Designing a minibinder against a bacterial Sel1 repeat protein

The binder covers a stretch of helices and connecting loops on a bacterial Sel1 repeat family protein, where hydrophobic patches alternate with polar and charged side chains. All structures and outcomes here come from computation, with no laboratory assay behind them.

Target sequence: MNLSESEIMDLNSGLKALEDKHFARAAQLLSPLAEKGEPEAQHRMAVMYQNGLGIHRNETAAALWMKMSADQGYELAWHGMGFMFMEGEGVEKNAQEAIKWFTKGIDAGLIGSMTTLAMMYKEGNGVEKNPEEAERLLKLAGF

The starting binder, 63 residues with two helices joined by a loop: MKEVIKAIEIIENRVYTLVLMLQYLLAERTFEVIKNYSEYMKAYKENRDILTEVFDIKEKLEQ

Every replacement is in the binder. Each mutant is built from the running best, initially the starting design, and compared with it.

Q: Would p.Phe31Tyr be predicted to beat the running best at binding?

A: Probably not; they would be even. Phe31, in helix 2, rests against target Phe143. Tyrosine only grazes that ring, but the looser contact seems to cost little.

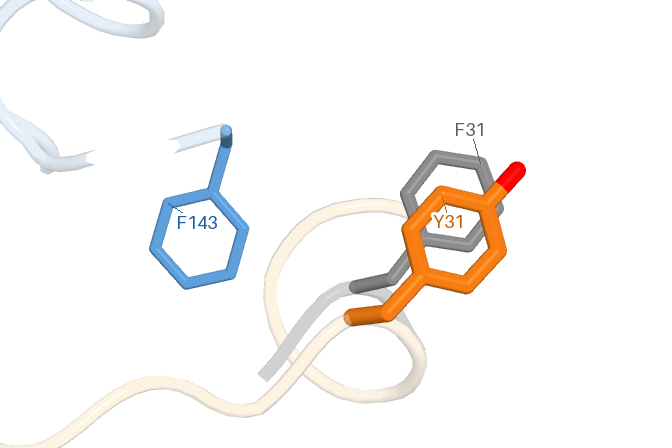
The p.Phe31Tyr site beside target Phe143, with the old side chain gray, the new one orange and target residues blue. These views use one predicted model apiece and draw its polar contacts as dashes; the text follows the consensus of the predictions, so the two can differ.

Q: Should I expect p.Tyr44Phe to boost binding?

A: No, expect a steep decline. Tyr44, in helix 2, lies against target Asn51 and hydrogen-bonds to it. Without the hydroxyl the binder has no reliable placement, suggesting that this bond is an anchor.

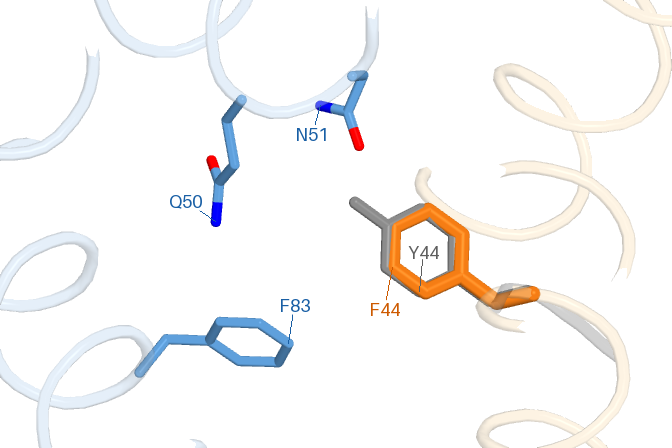
The p.Tyr44Phe site with target Gln50, Asn51 and Phe83.

Q: Is p.Arg48Tyr + p.Phe55Tyr predicted to bind worse than the running best?

A: Yes, far worse. In helix 2, Arg48 forms a salt bridge with target Glu89 and touches target Asn51 and the like-charged Arg57, while Phe55 covers target Gly54, Ile55 and His56. The mutant's docking is uncertain. Losing the bridge is a plausible cause, though this pair cannot isolate it.

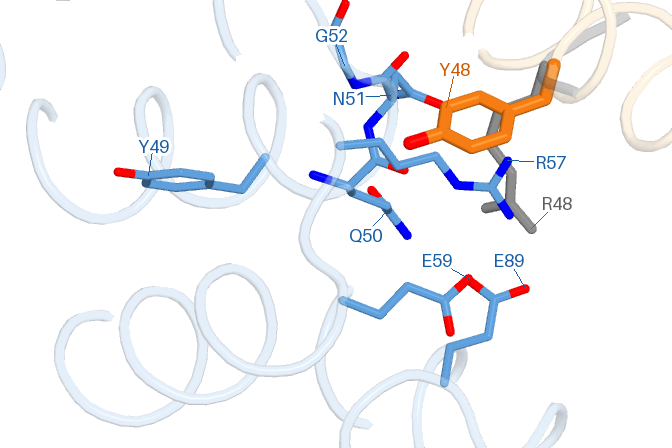
The p.Arg48Tyr site, overlaid on the earlier design's pose, with target Asn51, Arg57 and Glu89.

Q: Should p.Leu26Met be avoided?

A: Yes, predicted binding drops. Leu26, in helix 1, brushes target Thr116, whereas methionine makes no lasting contact. So faint a contact hardly explains the decline.

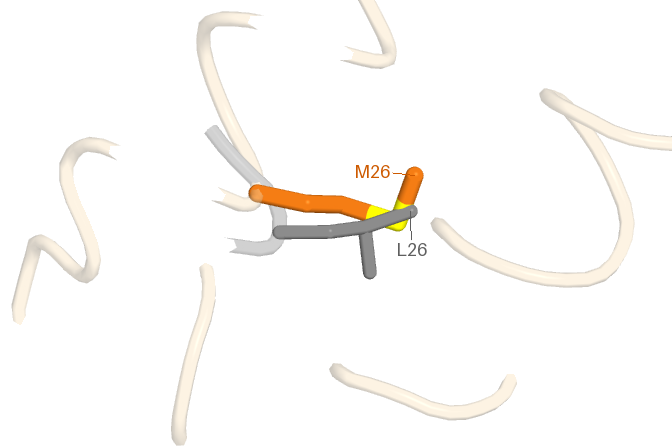
The p.Leu26Met site, with no target residue near enough to draw.

Q: Would p.Leu20Phe + p.Ile34Val be worth keeping?

A: No, modelled binding declines. Leu20, in helix 1, nestles against target Phe23 and Leu53; phenylalanine only skims Leu53. In helix 2, valine keeps Ile34's contacts with target Thr115 and Leu138 but loses Phe143. Both hydrophobic patches loosen, and either could be responsible.

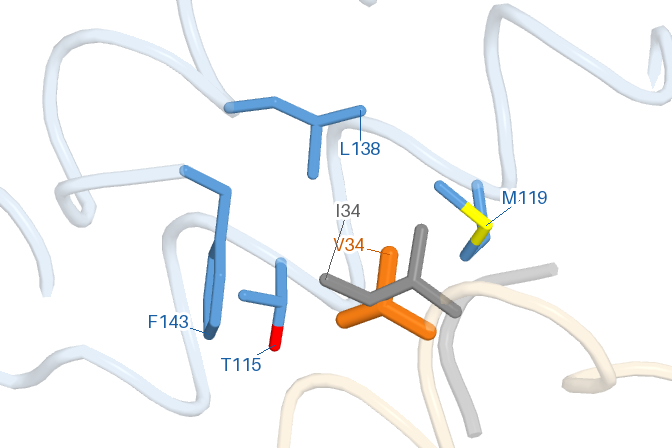
The p.Ile34Val site with target Thr115, Met119, Leu138 and Phe143.

Q: If p.Tyr16Trp were built, would it be expected to outbind the running best?

A: Probably not; they would be level. Both rings sit against target Phe23 and Leu53, so the extra bulk in helix 1 apparently fits without adding anything.

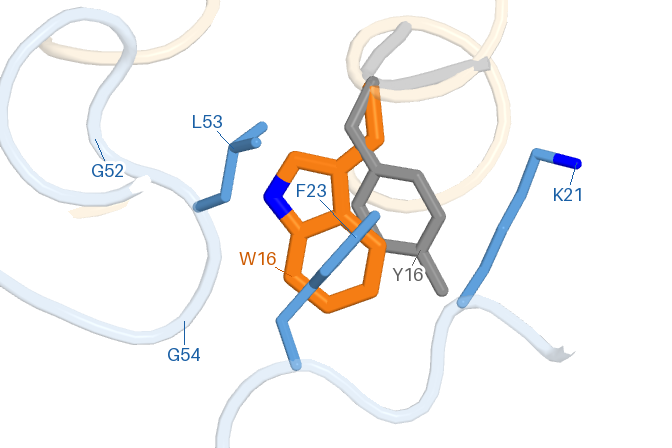
The p.Tyr16Trp site with target Lys21, Phe23 and Leu53.

Q: Should I expect stronger binding from p.Thr52Trp?

A: No, expect a large drop. Thr52, in helix 2, hydrogen-bonds to target Arg57. With tryptophan, no dependable complex emerges; the big ring probably both removes that bond and crowds the target loop.

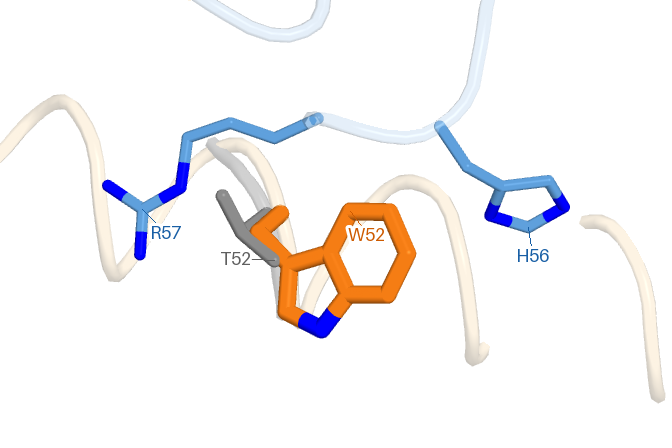
The p.Thr52Trp site with target His56 and Arg57.

Q: Is p.Phe55Ser a weaker predicted binder than the running best?

A: Yes, weaker. Serine gives up the ring's contacts with target Gly54, Ile55 and His56, and binder Asp56 loses its hydrogen bond to target His56. A large side chain seems to steady this end of helix 2.

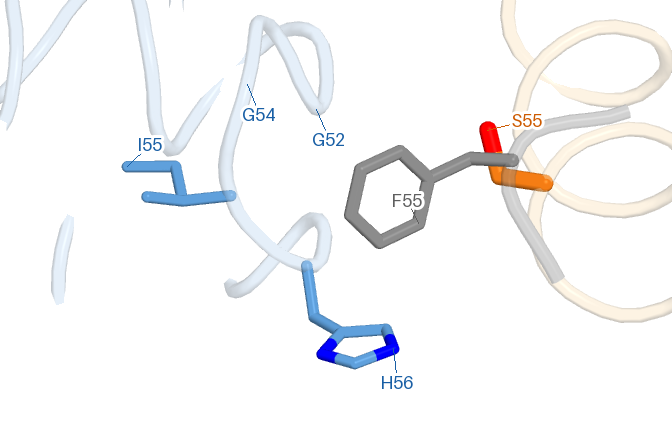
The p.Phe55Ser site with target Gly54, Ile55 and His56.

Q: Is p.Leu51Val one to avoid?

A: Yes, computed binding falls. Leu51, in helix 2, lightly touches target Asn51, Gly52 and Leu53. The shorter valine misses Leu53, and binder Thr52 loses its hydrogen bond to target Arg57, so leucine may help position its neighbor.

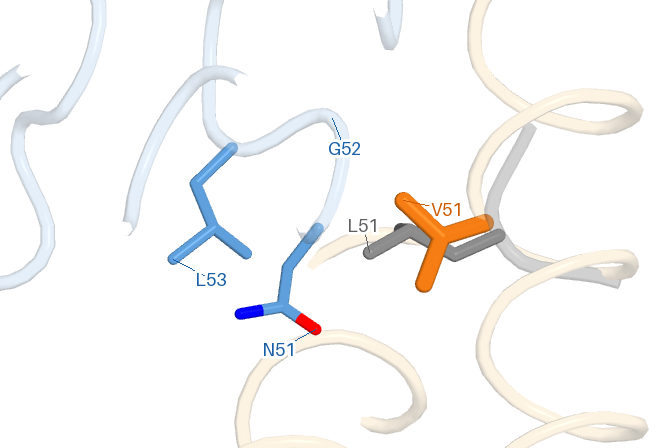
The p.Leu51Val site with target Asn51, Gly52 and Leu53.

Q: If p.Gln23Tyr + p.Phe55Leu were adopted, would it earn its place?

A: No, predicted binding weakens. Gln23, in helix 1, hydrogen-bonds to target Gln50 and Asn51; tyrosine trades those bonds for contact with target Val47. Leu55 merely grazes target Gly52, and binder Asp56 again loses its bond to target His56. Either replacement could account for the decline.

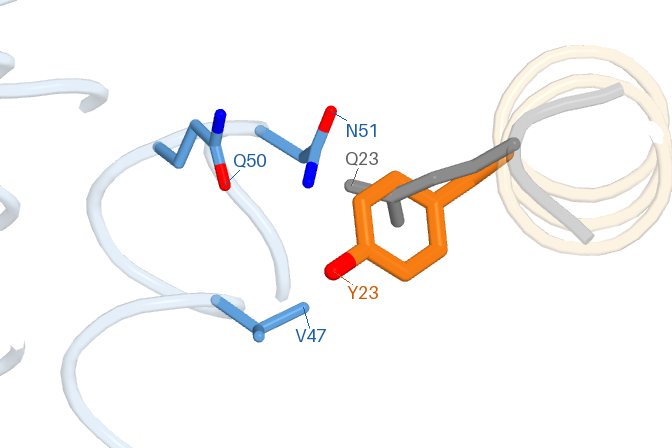
The p.Gln23Tyr site with target Val47, Gln50 and Asn51.

Q: Would p.Asn47Leu + p.Phe55Tyr be predicted to beat the running best?

A: Probably not; it would fall short. Position 47, in helix 2, has no persistent target contact before or after. Tyr55 keeps target Ile55 and His56 but loses Gly54, while binder Arg48 gains a backbone hydrogen bond with target Arg57. These mixed shifts leave the cause unclear.

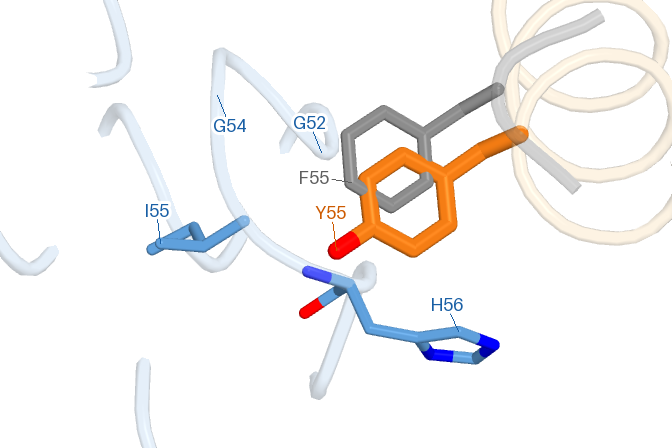
The p.Phe55Tyr site with target Gly54, Ile55 and His56.

Q: Should I expect p.Arg48Leu to improve binding?

A: No, expect a sharp decline. Leucine cannot form arginine's salt bridge with target Glu89, and the binder's placement becomes unreliable. That bridge probably outweighs any repulsion from target Arg57.

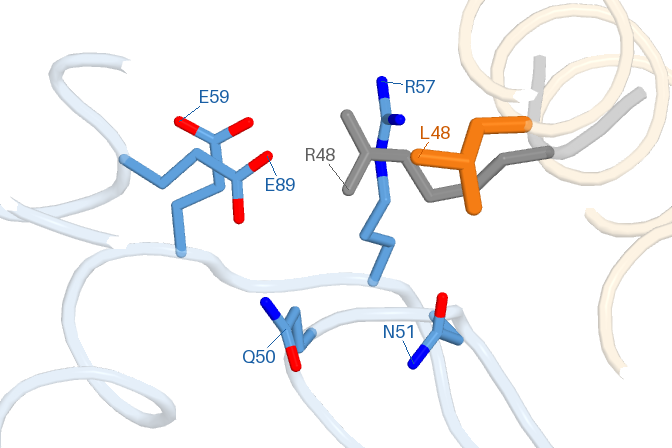
The p.Arg48Leu site with target Asn51, Arg57 and Glu89.

Q: Is p.Glu28Ala + p.Tyr37Gln expected to bind worse than the running best?

A: Yes, worse. Glu28, ending helix 1, has no regular target partner, while Tyr37, in helix 2, leans on target Met119. The mutant's docking is uncertain. Losing the ring against methionine may matter, but the replacements cannot be separated.

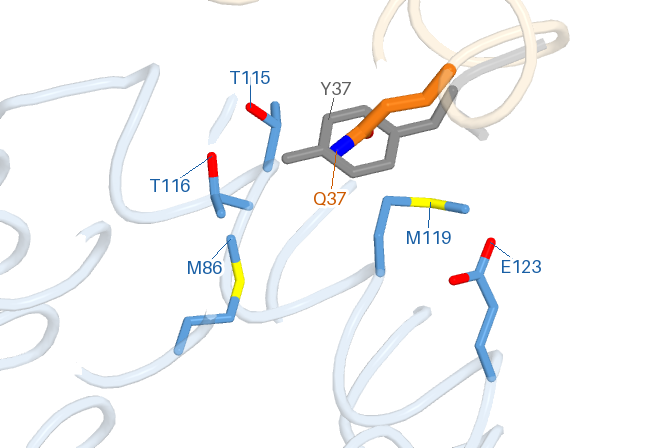
The p.Tyr37Gln site with target Met86, Met119 and Glu123.

Q: Should p.Arg29Gly be avoided?

A: No, it greatly boosts predicted binding and becomes the running best. Arg29, in the binder's loop, presses on target Ile111 and Phe143; glycine lightly touches these plus target Gly112 and Thr115. Contacts alone do not explain the gain. Glycine may ease the turn, or spare a hydrophobic patch a bulky charge.

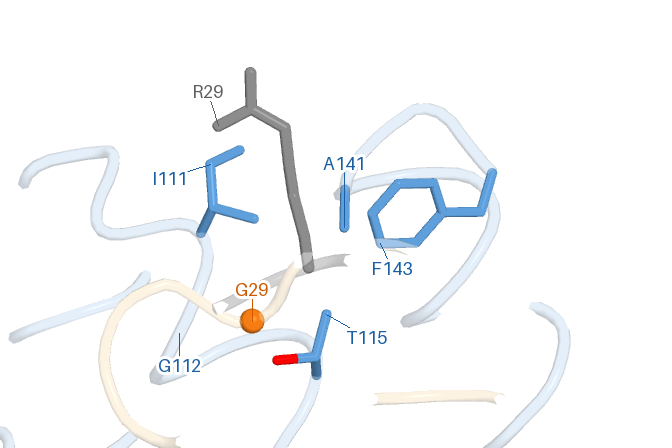
The p.Arg29Gly site with target Ile111, Gly112, Thr115 and Phe143.

Q: Would p.Tyr37Trp + p.Leu51Tyr be worth keeping?

A: No, modelled binding declines. Trp37 adds target Thr116 to its Met119 contact, while Tyr51 makes the same light contacts as leucine. Binder Met41 and Thr52 settle against target Glu87 and Arg57 respectively, but binder Ile34 loses the contact it has with target Met119 in the running best. The added bulk may disturb helix 2's fit.

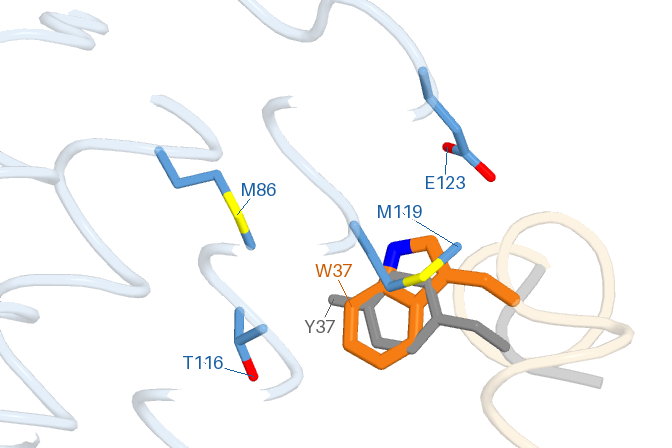
The p.Tyr37Trp site with target Thr116, Met119 and Glu123.

Q: Would p.Phe55Tyr alone be predicted to outbind the running best?

A: Probably not; they would be even. Tyrosine preserves the contacts with target Gly54, Ile55 and His56. This points to p.Arg48Tyr and p.Asn47Leu as the likelier problems in the earlier pairs, although those mutants lacked Gly29.

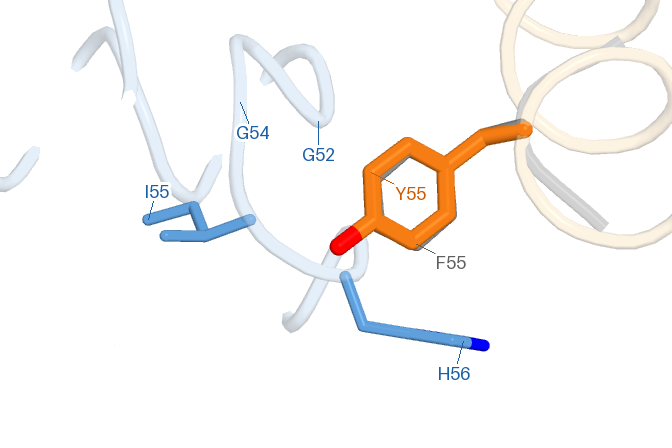
The p.Phe55Tyr site with target Gly52, Gly54, Ile55 and His56.

Q: Should I expect p.Tyr16Gln + p.Met21Asp to boost binding?

A: Yes, a boost is predicted, and both join Gly29 in the running best. Gln16 keeps tyrosine's contacts with target Phe23 and Leu53 and its hydrogen bond to the target Gly54 backbone. In helix 1, Asp21 forms a salt bridge with target Lys21, where methionine had no stable partner. Binder Met41 gains target Glu87, while Phe55 loses target Gly54. The bridge is an appealing explanation, but neither replacement is tested alone.

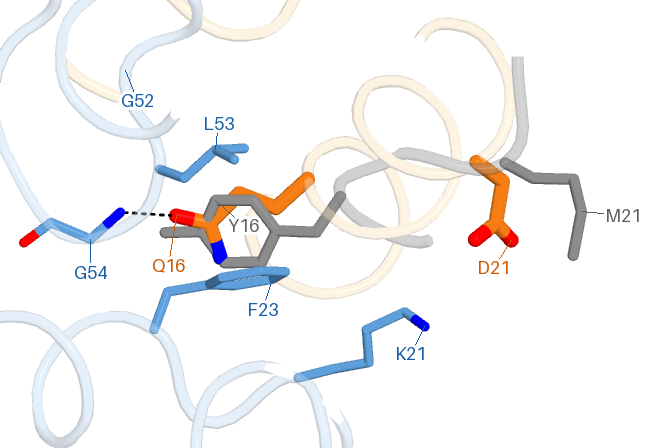
The p.Tyr16Gln + p.Met21Asp sites with target Lys21, Phe23, Leu53 and Gly54.

Q: Is p.Val19Trp + p.Leu20Ile predicted to bind worse than the running best?

A: Yes, much worse. In helix 1, Trp19 spreads beyond valine's partner, target Asn51, onto Val47, Gln50 and Leu53. Ile20 gains target Leu18 and Val47 but loses Phe23. Binder Gln16 also leaves Phe23 and switches backbone partners, and binder Tyr44 loses its hydrogen bond to target Asn51. The broader contact apparently displaces more valuable interactions.

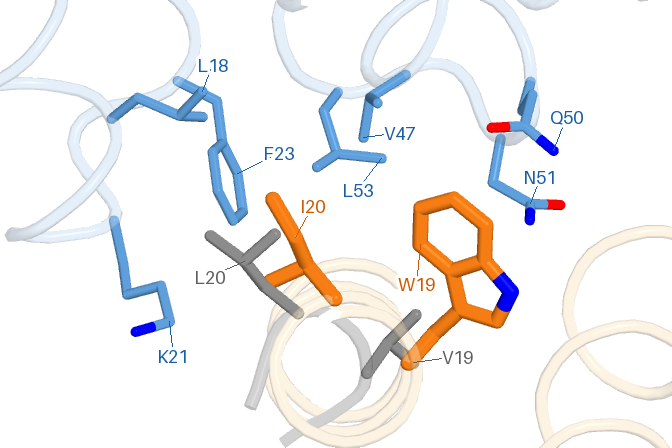
The p.Val19Trp + p.Leu20Ile sites with target Phe23, Val47, Asn51 and Leu53.

The best design overall carries p.Tyr16Gln + p.Met21Asp + p.Arg29Gly. It is predicted to bind far better than the start, with a confidently modelled interface.

Final sequence: MKEVIKAIEIIENRVQTLVLDLQYLLAEGTFEVIKNYSEYMKAYKENRDILTEVFDIKEKLEQ

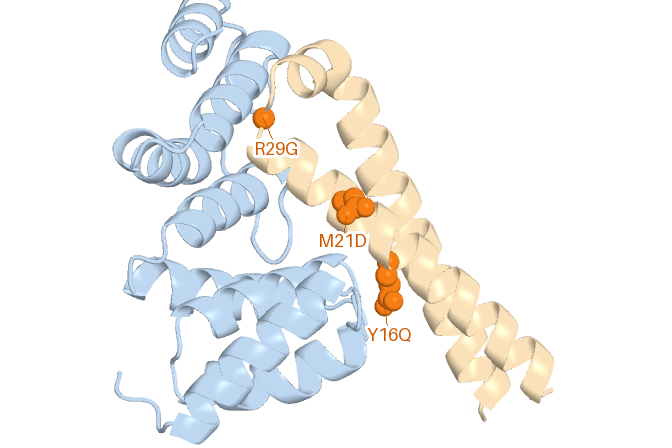
The final complex, target pale blue and binder pale orange, with side chains that differ from the start as orange spheres.

For this target, the predictions favor a polar core on the binder: Tyr44 hydrogen-bonding to target Asn51, Arg48 pairing with target Glu89, and a small Thr52 bonding to target Arg57. They also favor glycine in the loop at 29, phenylalanine or tyrosine at 31 and 55, and leucine at 26 and 51.

Evidence from paired replacements is less direct. It supports Gln16 together with Asp21, the acid facing target Lys21, and keeping Gln23 for target Gln50 and Asn51. It also supports Val19 beside target Asn51, Leu20 on target Phe23 and Leu53, and Ile34 and Tyr37 around target Met119.

The predictions argue against removing the hydroxyl at 44 or the charge at 48, shrinking position 55, or adding bulk at 52 and probably 19. Extra contact is no advantage if it comes at the expense of the polar core.